Biochemist: The target is a DUF86 domain-containing protein from Bacillota.

Target sequence: MTKDIISLINKKLKELEQNLIFLKNVSFEINRENLKKDIIRYWGIERGIHICIESVIDIANILISSSEIEKPSTYRETILILSELDIIPKNFSKDLAKMVGFRNILVHDYINIDEEIILDVLNNKLNDFIRFTSYINKWVKENY

Starting minibinder: GKTQEELMEEFLKESREIFENAEGLTSLEVLRKFGEVTGNYIDDFSDDNLDIGMEIFMRKLKNR

The two are predicted to dock like this:
Amino acid sequence: MTKDIISLINKKLKELEQNLIFLKNVSFEINRENLKKDIIRYWGIERGIHICIESVIDIANILISSSEIEKPSTYRETILILSELDIIPKNFSKDLAKMVGFRNILVHDYINIDEEIILDVLNNKLNDFIRFTSYINKWVKENY
Amino acid sequence: GKTQEELMEEFLKESREIFENAEGLTSLEVLRKFGEVTGNYIDDFSDDNLDIGMEIFMRKLKNR
């Protein structure tokens, strides 16, 4: 059972890491002027961000399902519970929970996503995803 | 304990060793190894130093 959970977490980490490599590489080249010049790349950036956020939520759900804590009703609460489990620090959980909030905009919004949100994630938030993977790797090492 | 400068020197050395031992590895496999290394430091590093180390690593990964 424990090995099954680690295997599932590692699968989700792989998905997250693949998209982080793409997004980080693109972030070295992207600015406000060129963000939408290549529409296929722009769609890839939007999709990549969405996958990164969902991967974080999925990993959090796996960790919570393996604990005694009852599954919360919101994605933000799911992320905050990781600090209660001592998997990530409390201040980082608050920052990460805010980023997970963008998921609702990406999923439910038929309106064009504000370019400023995309640029903010690319320029200022990708390291938070990398930091998350580091905490998960640390947890895996300590528990297995 | 170790100073932030000592931690950064150790982190950068371990990160460089990943690339030295990366023949035949994909970028994903290299990033996974980096995640393991950063996991060893993440409780002791300042946020600024961790961000600097990640930026250095990711630029090397892109240029690999």

Structural biologist: Every structure and outcome here is a computed prediction, with no measured affinity behind it.

Biochemist: Is the binder double mutation L50Q and E55H harmful or helpful to the complex?

Structural biologist: Harmful, by prediction, so the starting design remains the incumbent, our best so far. On binder helix 3, L50 rests against target R131, and E55 forms a salt bridge with target K24. The mutant cannot be placed confidently on the target, and either mutation could be responsible.

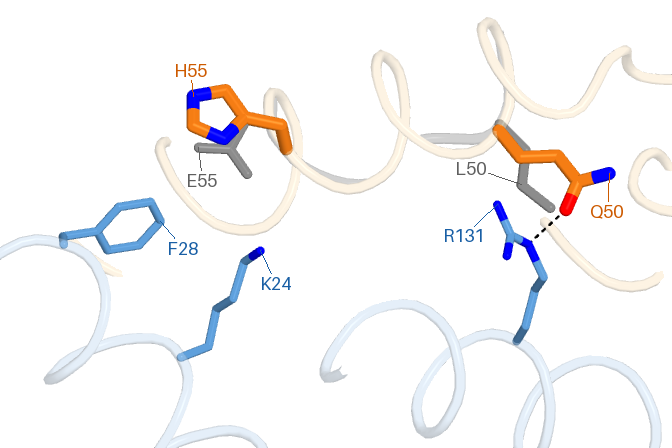
L50Q and E55H near target K24, F28 and R131, with old side chains gray, new ones orange and target residues blue. Dashes in these pictures mark polar contacts in a single prediction; a bond that most other predictions lack is treated as absent in the text.

Biochemist: Would you expect R32Y to help the binder engage?

Structural biologist: No, it is expected to hinder engagement. R32, on binder helix 2, pairs with target E17 and hydrogen-bonds to the backbone of target N10. Tyrosine yields no reliable pose, plausibly because it lacks the positive charge.

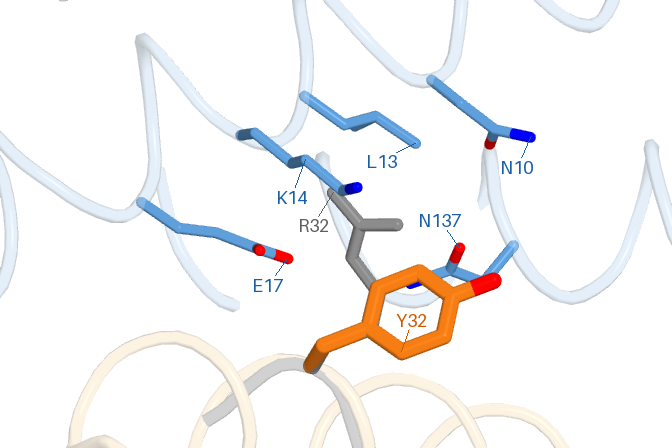
R32Y beside target N10, K14 and E17.

Biochemist: Could E55L cost the binder some grip?

Structural biologist: Yes, the predicted grip loosens. Leucine cannot make the salt bridge to target K24, and the binder's placement becomes uncertain. This single mutation suggests that the acid at position 55 matters.

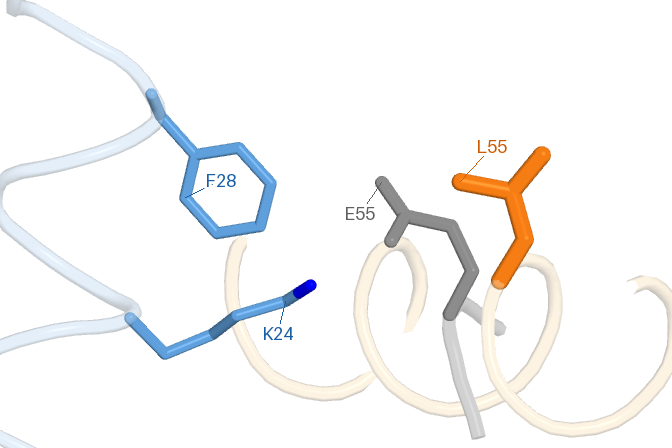
E55L beside target K24 and F28.

Biochemist: Does the mutant with G35I and D47S bind more tightly or more loosely than the incumbent?

Structural biologist: Far more tightly, in the model, and it becomes the incumbent. On binder helix 2, G35 only grazes target S134 and N137, whereas isoleucine nestles against target E17, T133, S134 and N137, apparently filling a gap. On helix 3, D47 hardly reaches target R131, while S47 hydrogen-bonds to it, including through the backbone. Binder D51 also gains a hydrogen bond to target N127. The mutations arrive together, so neither gets sole credit.

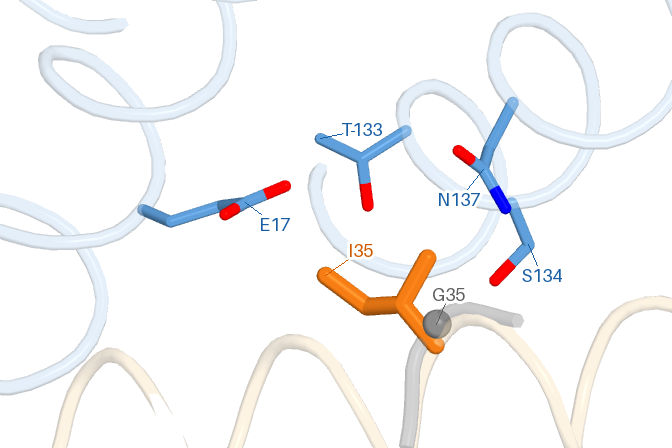
G35I among target E17, T133, S134 and N137.

Biochemist: Does R32I harm or help the complex?

Structural biologist: It is predicted to do great harm. In the incumbent, the arginine lies along target K14 and E17 and forms a salt bridge with the latter. Isoleucine, shorter and uncharged, scarcely reaches either, and binder L50 loses its packing against target R131.

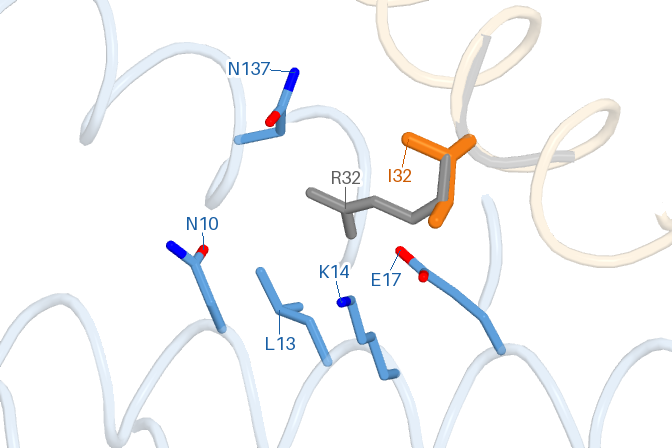
R32I near target K14 and E17.

Biochemist: Should T38R help engagement?

Structural biologist: No, modelled engagement is far poorer. T38, on binder helix 2, sits against target S134, and the mutant has no dependable pose. Arginine may be too large there, or be repelled by nearby target R131.

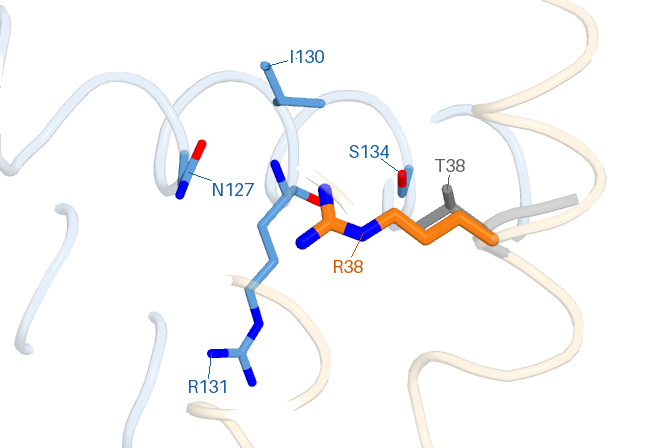
T38R near target I130, R131 and S134.

Biochemist: Could L31P with I35L loosen the grip?

Structural biologist: Yes, the computed grip loosens greatly. Binder L31 normally meets target E17 and I21, one turn from I35 on helix 2, but this mutant finds no convincing placement. Proline probably disturbs the helix, though the leucine may contribute too.

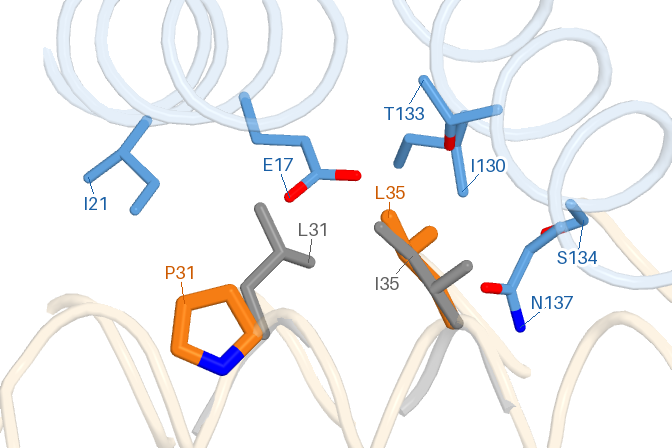
L31P and I35L laid onto the earlier design's pose, near target E17, I21, T133 and S134.

Biochemist: Is binding tighter or looser with L31M and I35S?

Structural biologist: Much looser, by prediction. Methionine keeps the leucine's contacts and adds target I130. Serine hydrogen-bonds to target E17 and T133 but gives up the isoleucine's broad packing. Those bonds may be poor compensation, although the pair leaves the cause open.

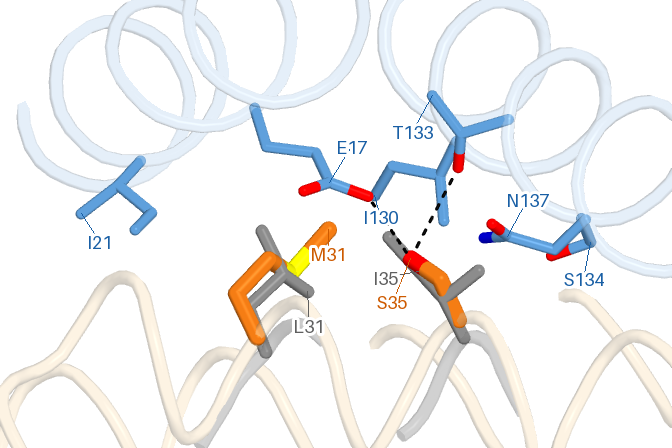
L31M and I35S among target E17, I21, I130 and T133.

Biochemist: Is R32L harmful or helpful?

Structural biologist: Very harmful, in the model. Leucine merely brushes target E17, and the salt bridge disappears. Binder L28 also slips off target K14, and binder L50 off target R131. Tyrosine, isoleucine and leucine all fall short here, suggesting a need for arginine's charge and reach.

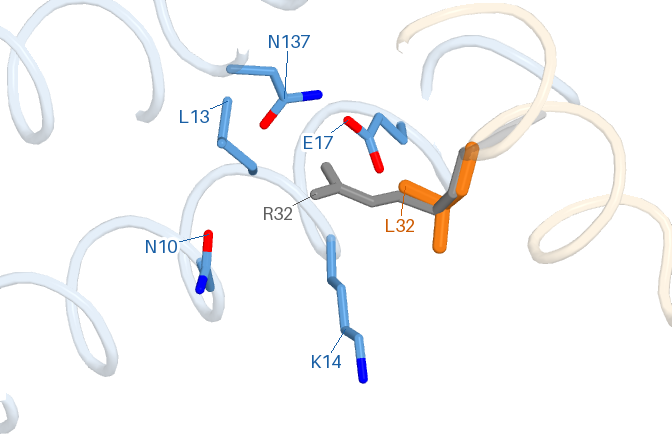
R32L near target K14 and E17.

Biochemist: Would you expect L28A with M58L to aid engagement?

Structural biologist: No, the pair is expected to hinder it. On binder helix 2, L28 leans on target K14 and E17, while alanine only skims target Q18 and I21. On helix 3, L58 keeps the methionine's contacts with target K24 and I130 but loses target I21. Binder S27 picks up that residue, apparently without making up for the lost packing.

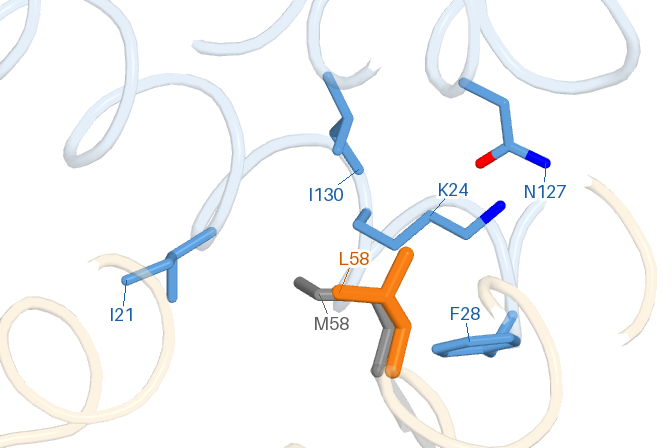
M58L among target I21, K24 and I130.

Biochemist: Could E55D cost some grip?

Structural biologist: No, the predicted grip tightens, and this mutant becomes the incumbent. Aspartate preserves the salt bridge to target K24 and adds a hydrogen bond to target N127, while binder M58 gains contact with target F28. The shorter acid seems better placed to serve both polar partners.

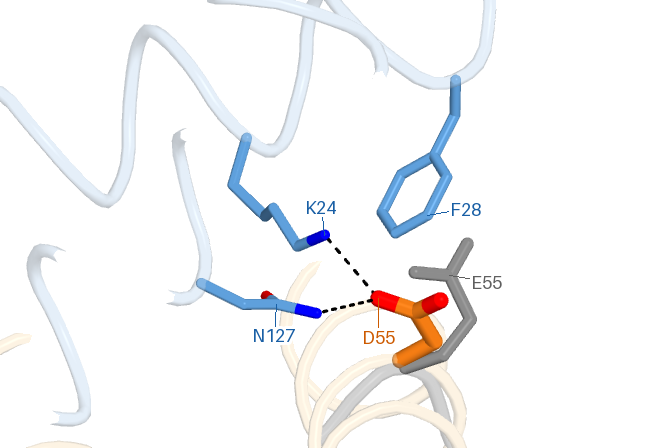
E55D beside target K24, F28 and N127.

Biochemist: Does the F45L mutant bind more tightly or more loosely?

Structural biologist: More tightly, by computation, so F45L is carried forward. Neither side chain at this binder loop position touches the target steadily, and binder M54 loses its packing against target R131. The contacts don't explain the gain.

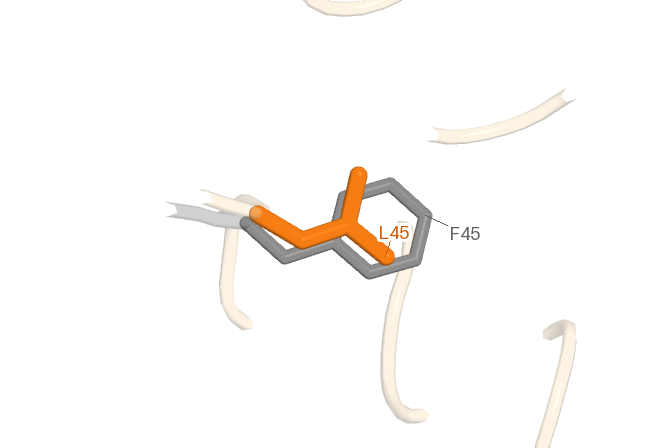
F45L, with no target residue close enough to draw.

Biochemist: Is D51Q harmful or helpful to the complex?

Structural biologist: Harmful, as modelled. D51, on binder helix 3, forms a salt bridge with target R131 and a hydrogen bond with target N127. Neutral glutamine keeps neither, and binder S47 loses its backbone hydrogen bond to target R131. The aspartate may hold that arginine in position.

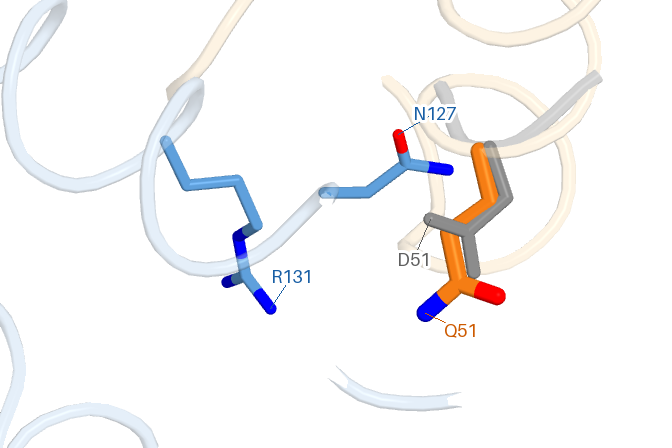
D51Q beside target N127 and R131.

Biochemist: Would L31K help the binder engage?

Structural biologist: No, predicted engagement drops sharply. Lysine still lies against target E17 and I21, but binder I35 loses target T133, binder M58 loses target I130, and binder D51 loses its hydrogen bond to target N127. A charge in this partly hydrophobic spot may unsettle both helices.

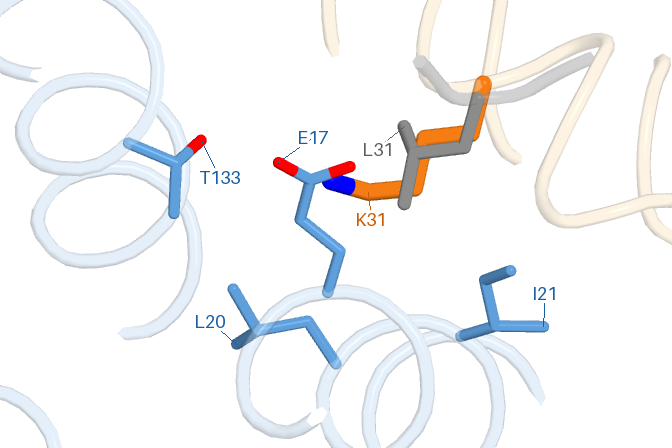
L31K near target E17, L20 and I21.

Biochemist: Could L50W with D55I weaken the grip?

Structural biologist: Yes, severely, according to the prediction. Tryptophan spreads over target N127, I130 and R131, where leucine makes little contact. But isoleucine forfeits the aspartate's bonds to target K24 and N127, and binder S47 loses its backbone bond to target R131. Losing the acid echoes E55L, though tryptophan's bulk could also hurt.

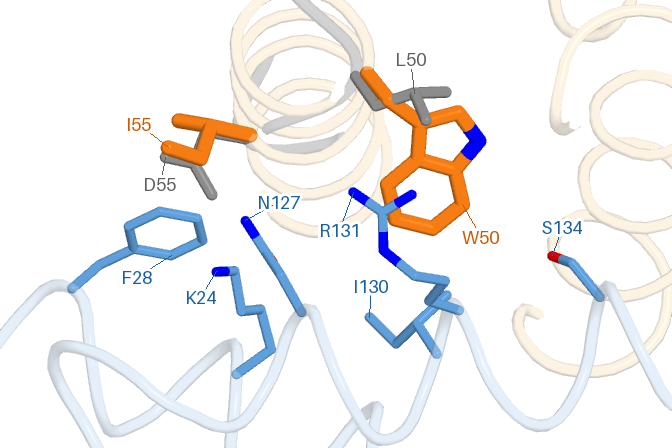
L50W and D55I near target K24, N127, I130 and R131.

Biochemist: Do E36M and M54E together make binding tighter or looser?

Structural biologist: Far looser, in the model, with no trustworthy pose. E36M removes binder helix 2's salt bridge to target K141. M54E puts a charge on helix 3 where methionine rests against target N127 and I130. Either could account for the loss.

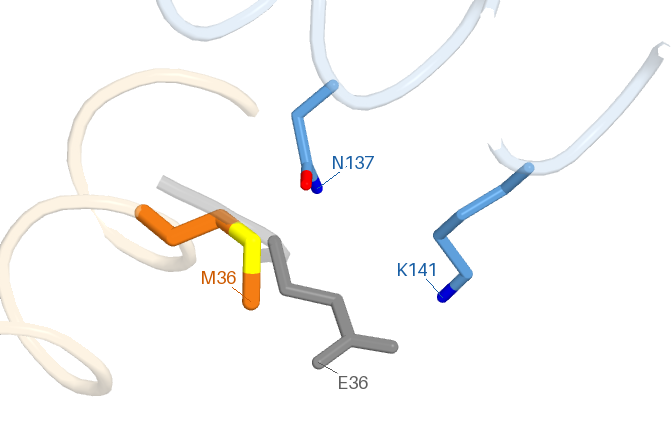
E36M laid onto the earlier design's pose, near target N137 and K141.

Biochemist: Does I35K harm or help?

Structural biologist: The predicted harm is large. Lysine makes a salt bridge with target E17 and a backbone hydrogen bond to target S134, and still touches target T133 and N137. Those contacts look favorable and don't explain the result. Perhaps stripping water from the charge costs more than they repay, or isoleucine's shape fits better.

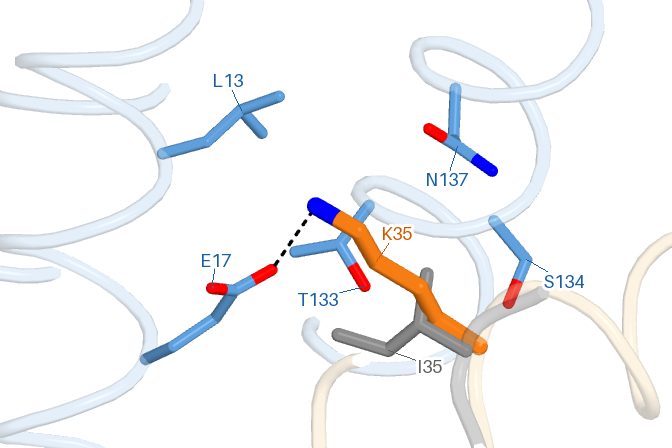
I35K among target E17, T133, S134 and N137.

Biochemist: Would you expect I35L with D51E to improve engagement?

Structural biologist: No, computed engagement is much worse. Leucine keeps target E17 and T133 but loses target S134 and N137. Glutamate touches target N127 without the aspartate's hydrogen bond, drops the salt bridge to target R131 and sits near the like charge of target D128. Both mutations look conservative, yet branching, length or both seem to matter.

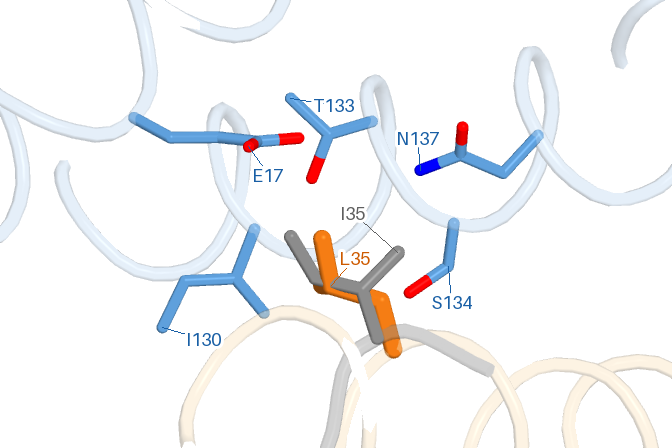
I35L among target E17, T133, S134 and N137.

Biochemist: Could L31Y with I42F cost the binder grip?

Structural biologist: Yes, a great deal, by prediction. Tyrosine keeps the leucine's partners, reaches target I130 and hydrogen-bonds to target T133. In the binder loop, phenylalanine keeps target Y135 but trades target R131 for S134. Binder R32, I35 and T38 lose packing against target K14, E17 and S134 respectively, so the rings may shift helix 2, despite some new hydrogen bonds.

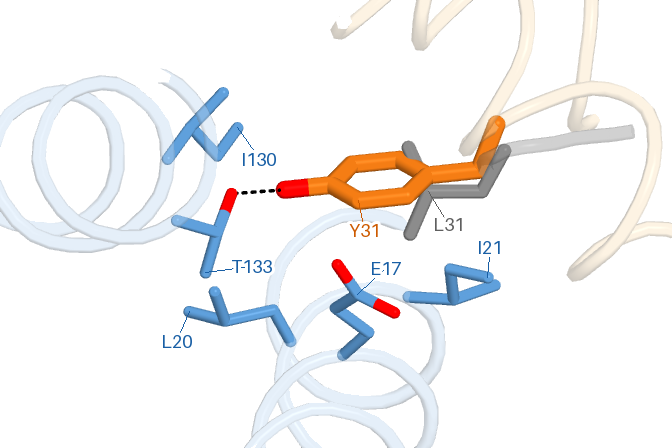
L31Y near target E17, I21, I130 and T133.

Biochemist: Which design ranks best overall?

Structural biologist: The one carrying G35I, F45L, D47S and E55D, which is predicted to bind far better than the start and has a confidently modelled interface.

Its sequence: GKTQEELMEEFLKESREIFENAEGLTSLEVLRKFIEVTGNYIDDLSSDNLDIGMDIFMRKLKNR

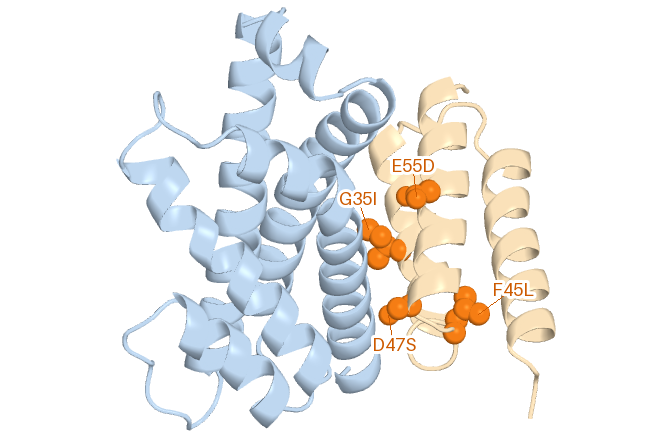
The whole final complex, with the target pale blue, the binder pale orange and side chains that differ from the start as orange spheres.

Biochemist: What does this target want from a binder?

Structural biologist: The predictions favor closely fitted hydrophobic side chains flanked by matched charges. On binder helix 2, that means L28 and L31 against target K14, E17 and I21, isoleucine at 35 against target E17, T133, S134 and N137, and a compact residue such as threonine at 38. Binder I42 covers target R131 and Y135 from the loop. On helix 3, binder M54 and M58 meet target I130, with M58 also reaching target I21 and F28.

Among the charges, the best support is for binder R32 facing target E17, binder D51 facing target R131, and binder D55 facing target K24, with both aspartates hydrogen-bonding to target N127. The favored design also has S47 bonding to target R131, and leucine at 45 for reasons the contacts leave unclear.

The predictions argue against removing those salt bridges or putting long, positive side chains at binder positions 31, 35 or 38. Added aromatic bulk and a helical proline also fare poorly, though the evidence comes mostly from double mutants. Extra contacts alone are a poor guide when they come at the expense of existing packing or charge pairs.